# Fitting a helical minibinder to a Massilia BPSL0067 family protein

The site on this target, a BPSL0067 family protein from Massilia, posed a problem of mixed chemistry. Nonpolar side chains on its strands lay beside charged groups and loops rich in glycine and polar residues. A binder had to cover the greasy parts while giving buried polar groups something to replace the water they lost.

Target sequence: MTYFYSGVKKLIGKPLYEDGNCALMVQHYAKLPNSSMWREGAPVLKQESIWAGTAIATFENGRYASHAHNNHVAFFLKFGERNPDGTWHSFWIVEQFKGHGSQPGSGRIVQREIKSKGKVVDTQLGERWKDPSNNADAFSLIE

Starting minibinder, 75 residues: QTYYEKRDELYNQFYQDYQRELKRNPGLSIEEELEIYQRLQKEYDEKFDALFDAGIAARASGGSSSAAAAAAAAQ

The two are predicted to dock like this:
Amino acid sequence: MTYFYSGVKKLIGKPLYEDGNCALMVQHYAKLPNSSMWREGAPVLKQESIWAGTAIATFENGRYASHAHNNHVAFFLKFGERNPDGTWHSFWIVEQFKGHGSQPGSGRIVQREIKSKGKVVDTQLGERWKDPSNNADAFSLIE
Amino acid sequence: QTYYEKRDELYNQFYQDYQRELKRNPGLSIEEELEIYQRLQKEYDEKFDALFDAGIAARASGGSSSAAAAAAAAQ
Repeated sequence: MTYFYSGVKKLIGKPLYEDGNCALMVQHYAKLPNSSMWREGAPVLKQESIWAGTAIATFENGRYASHAHNNHVAFFLKFGERNPDGTWHSFWIVEQFKGHGSQPGSGRIVQREIKSKGKVVDTQLGERWKDPSNNADAFSLIE
Repeated sequence: QTYYEKRDELYNQFYQDYQRELKRNPGLSIEEELEIYQRLQKEYDEKFDALFDAGIAARASGGSSSAAAAAAAAQ
């Protein structure tokens, strides 16, 4: 079962939801359960089409790692650029994020384009997505 | 200073630059604010890439201490 919010475009520009935490906004509007229940669905870049407002996230070993730094949760908005072979290279998301310490974060619910950055080899952890929260390859549908 | 501390600092720099742009340009429409956000995000995207690459290179040359830091950050 995937989750979505049909009003996602109307969120863009609104004040932060609560403290600006990325997951809280998407949980609220798409009515997601607690993040411990989320399972990794299909990779976003591998889909032919996705409804605007579909809830997506980064995952580690099929789970959302709410305590890690490089994780992120957002709404899919639309696909962006294609690779020369016709596969998707990028997509747009609707998001927020809170600051660290006393910093105020994104200030509003915003949109951005995220591009494919591929994998790197970590000598300790093996092959992994480069900078997952900023890497289109690292996002999957939340189920 | 760990990769994650440097990442937090870079993220805060991004947000501070964004707020500075908004203060310098009062009265912008929401669409114009979003355009500034997107431009700065693209500029900082390269910096985040470089920071991540430096962190991976440091782990490759540093060995076990980098593994402990990466494992803690993966939580």

All structures, and the binding outcomes judged from them, were computed rather than measured. The binder met the target through helices 1 and 2. Each mutant was made from, and compared with, the best sequence up to that point, called the working design.

## 1. Y3F

Y3F removed the hydroxyl from a helix 1 tyrosine that hydrogen-bonded to target N70. The substitution was predicted to destabilize the complex and was dropped. F3 found no steady partner, binder R7 also lost its hydrogen bond to N70, and binder R59 stopped packing against target D122. The hydroxyl probably helped organize a small polar network around N70.

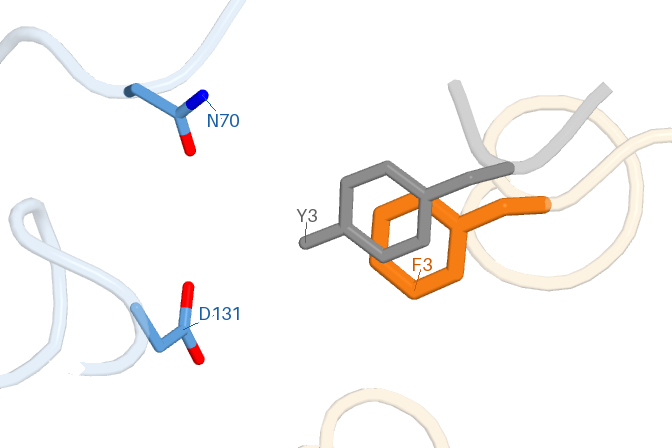
Y3F beside target N70 and D131, with the old side chain in gray, the new one in orange and target residues in blue. Dashes in these pictures mark polar contacts in a single prediction; the description keeps to bonds found in a majority of the models.

## 2. Y11W

Y11, on helix 1, had no steady target contact before being enlarged to tryptophan. This mutant was expected to be a weaker binder, so Y11 stayed. W11 did reach target F97, and the contacts alone did not explain the loss. The bulky indole may have fitted poorly among the nearby polar loops.

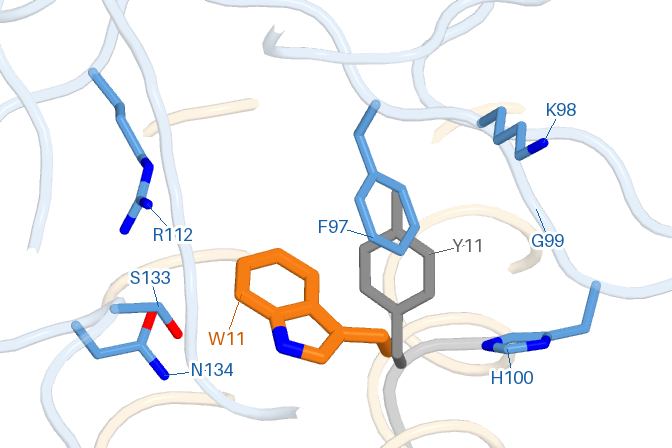
Y11W with surrounding target residues, including F97, H100, S133 and N134.

## 3. L34D

On helix 2, L34 rested against target V110 and was replaced with aspartate. The change was predicted to be strongly deleterious and was discarded. No reliable bound arrangement emerged. A likely reason was the cost of stripping water from a carboxylate next to a nonpolar side chain.

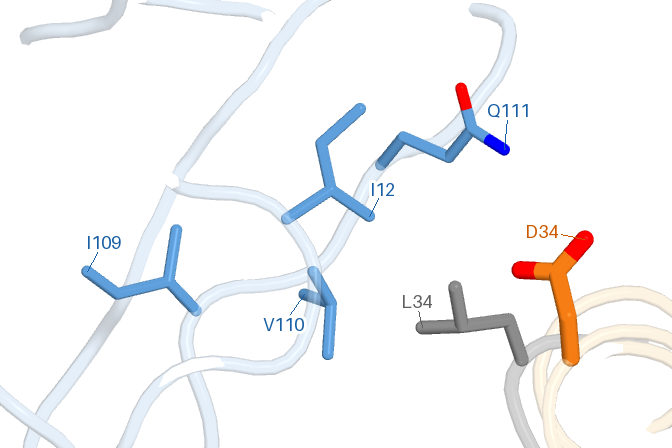
L34D laid onto the earlier design's pose, near target I12, I109, V110 and Q111.

## 4. L34V

L34V put a shorter, branched hydrocarbon in place of the same leucine against target V110. It was expected to hurt binding, and leucine was retained. V34 touched target I12 instead, binder I30 met target G13, and binder D45 moved near the like charge of target D131. Together with L34D, this suggested that the position needed leucine's reach as well as its nonpolar character.

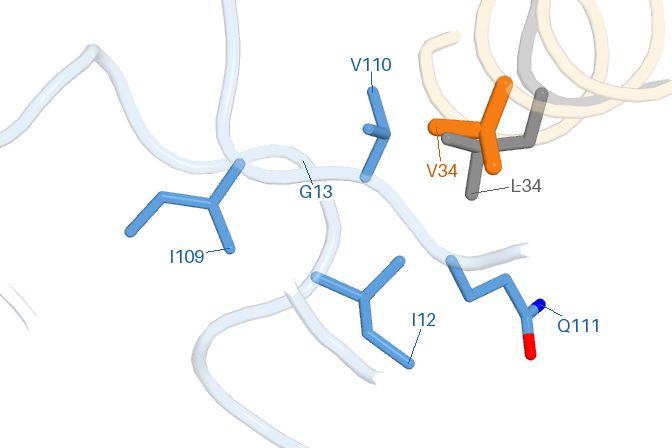
L34V among target I12, G13, I109, V110 and Q111.

## 5. Y15L

Helix 1 residue Y15, which lay against target G105 and S106, became leucine. The prediction was a less stable complex, leaving the working design unchanged. L15 kept G105 and gained target F97 but lost S106, while binder I30 picked up target G13. A flat ring probably covered this stretch of loop better than a branched side chain could.

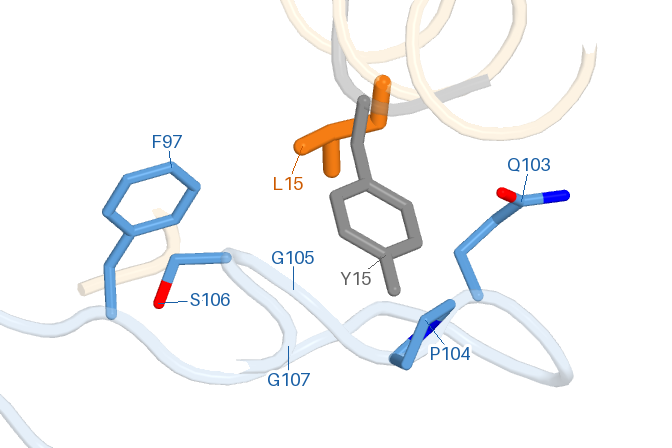
Y15L beside target F97 and the loop from Q103 to G107.

## 6. R59I

R59, on helix 2, formed a salt bridge with target D122 and packed against both D122 and Q124. Replacing it with isoleucine was predicted to be deleterious, so arginine stayed. I59 held no steady contact and the binder shifted, losing interactions as distant as the hydrogen bond from binder R7 to target N70. The charge pair may have helped hold the whole binder in register.

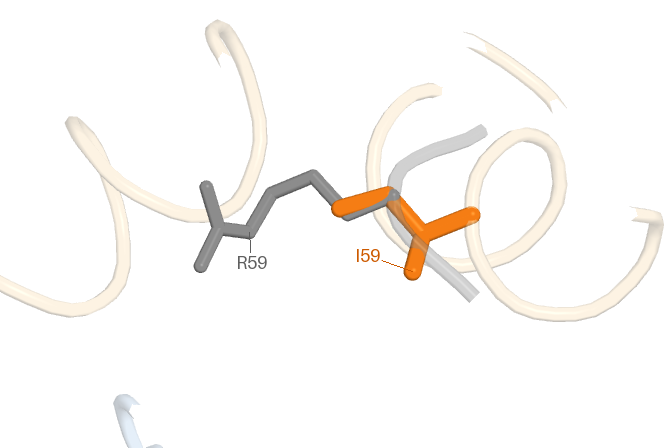
R59I with the old binder laid onto the new pose and no target residue close enough to be drawn.

## 7. A67E

A67E added a negative charge on helix 3, where alanine had no steady contact with the target. The mutant was expected to bind more weakly and was set aside. E67 found no partner either. Binder I30 and L34 gained contact with target G13, and binder I56 lost target D122, but these distant changes offered no clear explanation.

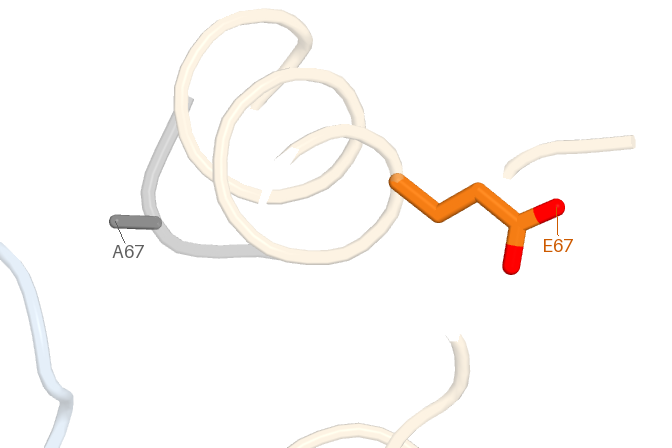
A67E with the old binder laid onto the new pose and no target residue near enough to show.

## 8. D49S

D49, on helix 2, packed against target K117 and K130 and formed a salt bridge with K117, but also sat near the negative target D131. Substituting serine was predicted to destabilize the complex, and D49 was kept.

S49 hydrogen-bonded to K117 in a shifted pose. Binder Y11 gained contacts along target Q103 to G105, while binder R7 lost its hydrogen bonds to target N70 and S133. Attraction to the lysines apparently outweighed any repulsion from D131.

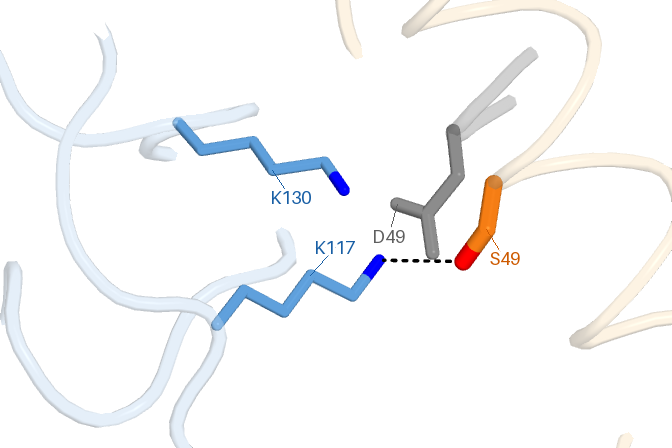
D49S next to target K117 and K130.

## 9. F48Y

F48Y added a hydroxyl to a helix 2 ring that only grazed target D131 and N134. The result was expected to be a far weaker binder and was not carried forward. It could not be placed on the target with confidence. Such light contacts did little to explain so large an effect, though the hydroxyl may have been forced into a space with no room or hydrogen-bond partner.

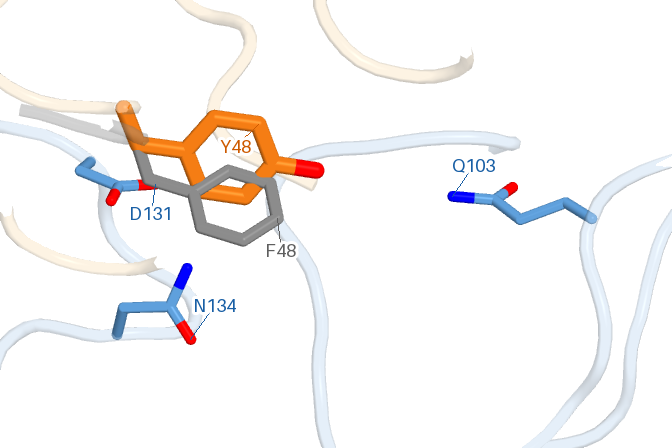
F48Y near target Q103, D131 and N134.

## 10. E33T

Threonine replaced E33, the helix 2 glutamate that formed a salt bridge with target R108. This was predicted to destabilize the complex severely, so glutamate remained. The mutant had no dependable binding pose. Threonine is short, neutral and less favorable in helices, so it probably gave up the charge pair and may also have loosened the local structure.

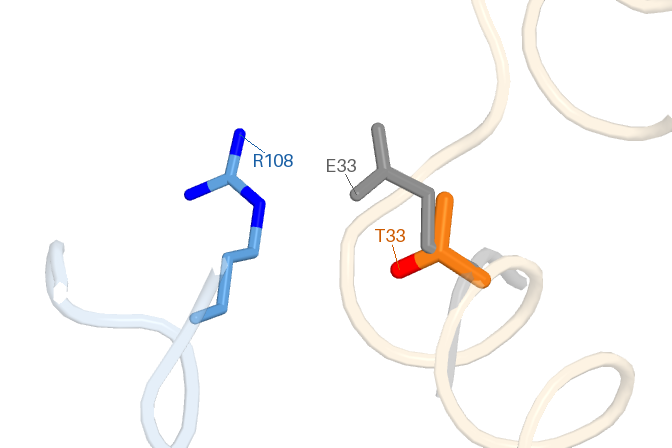
E33T laid onto the earlier design's pose, beside target R108.

## 11. R59L

R59L exchanged the arginine that engaged target D122 and Q124 for leucine. The substitution was expected to hurt and was rejected. L59 had no lasting contact, and the binder moved, gaining contacts with target G13 and Q111 while losing others with N70, V110 and K130. Since leucine suits helices better than isoleucine, the shared problem was most likely the loss of arginine's charge and reach.

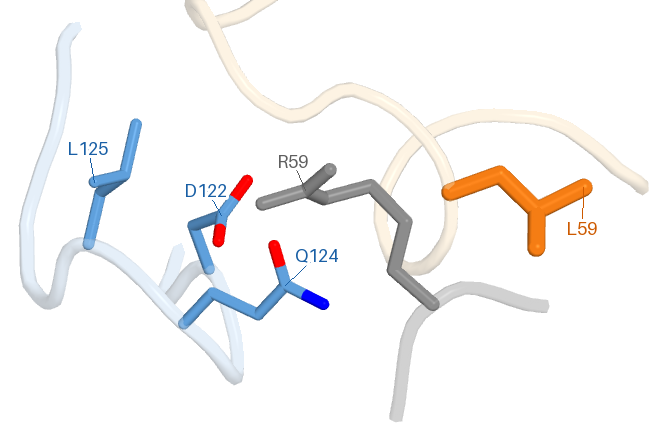
R59L with target D122, Q124 and L125.

## 12. Y15F

Y15F removed the hydroxyl from the helix 1 ring lying on target G105 and S106. It was predicted to be beneficial, and this mutant became the working design. F15 preserved both loop contacts and added target F97. Leucine had also reached F97 but had given up S106, so the advantage plausibly came from a nonpolar ring broad enough to span the loop and its aromatic neighbor.

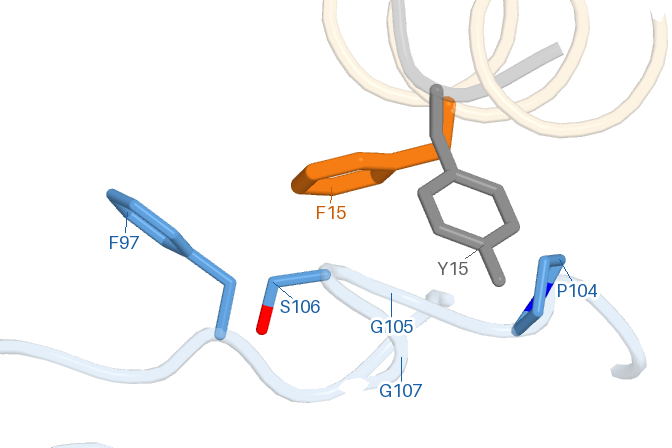
Y15F beside target F97 and the loop from P104 to G107.

## 13. Q41W

With F15 in place, tryptophan replaced Q41, a helix 2 residue that leaned on target R112. The substitution was predicted to stabilize the complex and joined Y15F in the working design.

W41 kept R112, reached target N134 and hydrogen-bonded to the backbone of target E113. Elsewhere, binder N12 gained a hydrogen bond to the target H100 backbone and binder L34 added target I12 and Q111, although binder Y37 lost target S106. The indole probably suited this spot by offering both a broad face for the arginine and an NH for a backbone carbonyl.

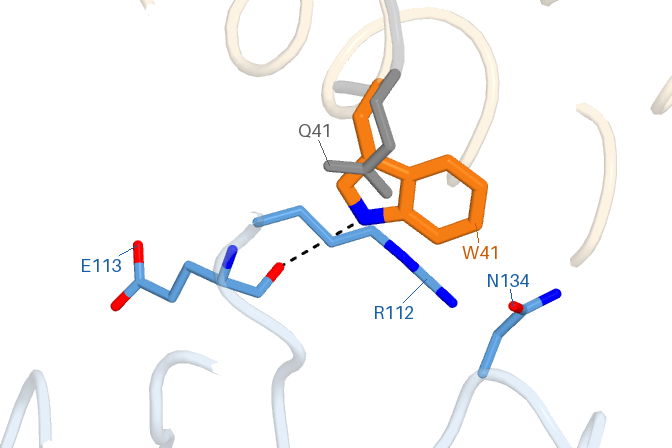
Q41W with target R112, E113 and N134.

## 14. D8L

D8, on helix 1, both touched and hydrogen-bonded to target H100. Changing it to leucine was predicted to be neutral, and the working design kept aspartate. L8 still packed against H100 without the hydrogen bond. Binder N12 lost its bond to the H100 backbone, binder Q19 gained one to the target G105 backbone, and binder R59 traded target Q124 and L125 for T123. The gains and losses may have roughly cancelled.

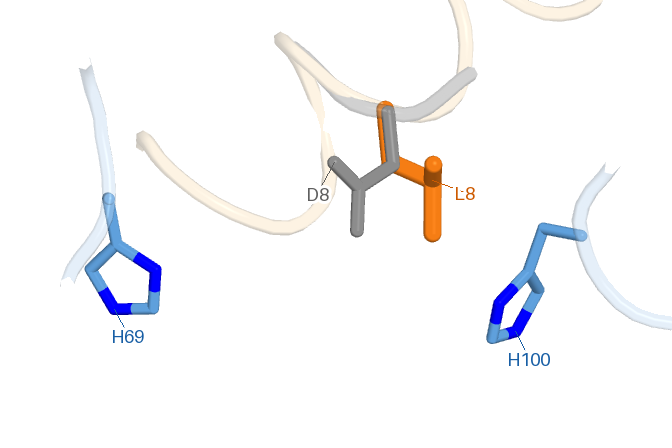
D8L near target H69 and H100.

## 15. I56Q

I56Q put a polar amide on helix 2 where isoleucine had packed against target V120 and D122. Predicted binding was about the same, so the substitution was not adopted. Q56 merely brushed target V120 and V121, and the pose shifted. Binder Y4 replaced R7 as a hydrogen-bond partner of target N70, binder Q19 bonded to the target G105 backbone, and binder D8 left target H100. The new bonds possibly offset what was lost.

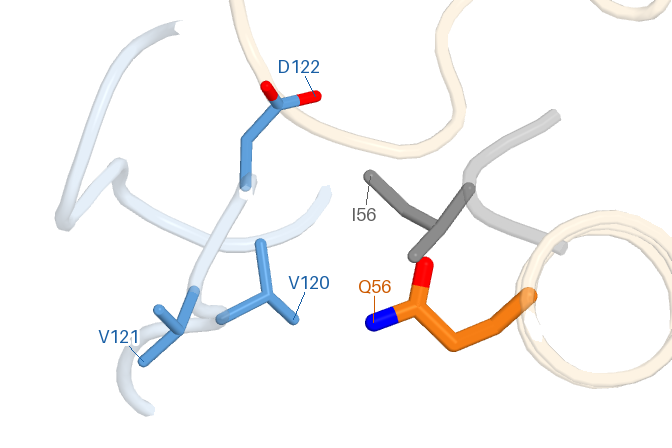
I56Q alongside target V120, V121 and D122.

## 16. Y4H

Y4, the helix 1 residue resting on target H69, became histidine. This was expected neither to help nor to hurt, and Y4 stayed. H4 maintained the H69 contact, while binder R59 lost its packing against target L125. The smaller ring seemed sufficient for this position.

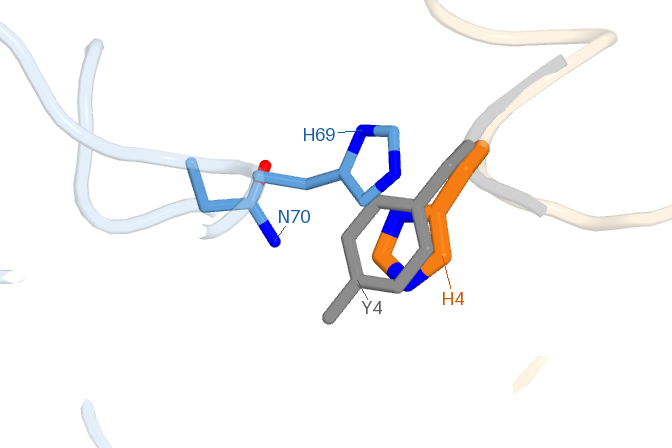
Y4H beside target H69 and N70.

## 17. D8H

D8H placed an imidazole where aspartate had packed against and hydrogen-bonded to target H100. The predicted stability of the complex hardly changed, and the working design stood. H8 retained only the packing, and binder N12, Q16 and R59 lost hydrogen bonds to target H100, Q103 and Q124, respectively. Why those losses cost so little was unclear, but both substitutions at position 8 suggested that its own hydrogen bond was dispensable.

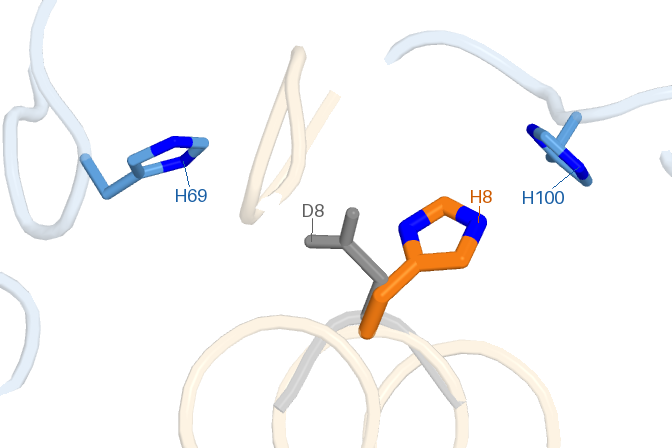
D8H near target H69 and H100.

## What the predictions favored

The best design carried Y15F and Q41W and was expected to be a much stronger binder than the starting sequence.

Final sequence: QTYYEKRDELYNQFFQDYQRELKRNPGLSIEEELEIYQRLWKEYDEKFDALFDAGIAARASGGSSSAAAAAAAAQ

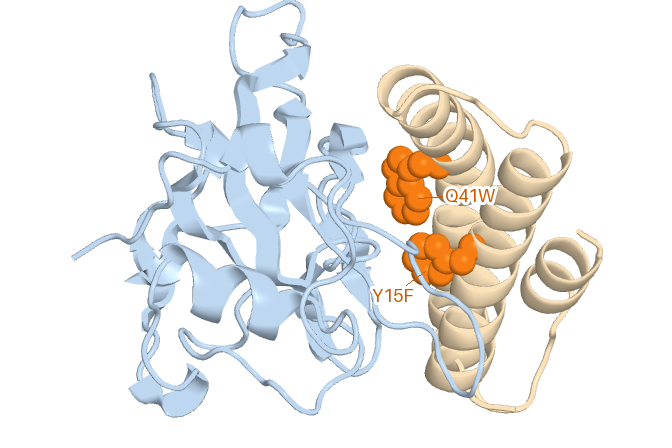
The whole final complex, with the target in pale blue, the binder in pale orange and the side chains that differ from the start as orange spheres.

On binder helix 1, the predictions favored phenylalanine at position 15, spanning target F97, G105 and S106. They preferred tyrosine to phenylalanine at position 3 and to tryptophan at position 11. In the final model, binder Y11 touched target F97 and hydrogen-bonded to S133 and N134, while binder R7 bonded to target H69, N70 and S133. Positions 4 and 8 accepted the alternatives tried, all of which still packed against the target's histidines.

On helix 2, the favored pattern was nonpolar and aromatic packing flanked by charge pairs. Binder L34 covered target V110, and binder W41 lay against target R112. To either side, binder E33, D49 and R59 complemented target R108, K117 and D122, respectively. Position 56 tolerated glutamine. Binder Y37, Q38, D45, F52 and D53 also lined the interface, but their importance went untested.

The predictions argued most strongly against putting aspartate at binder position 34, replacing E33 with threonine or adding a hydroxyl to F48. More broadly, they favored keeping the salt bridges and leucine's reach, and choosing each aromatic side chain for its neighbors: a hydroxyl where it had a polar partner, a plain ring beside target F97, and an indole where both its face and its NH could be used.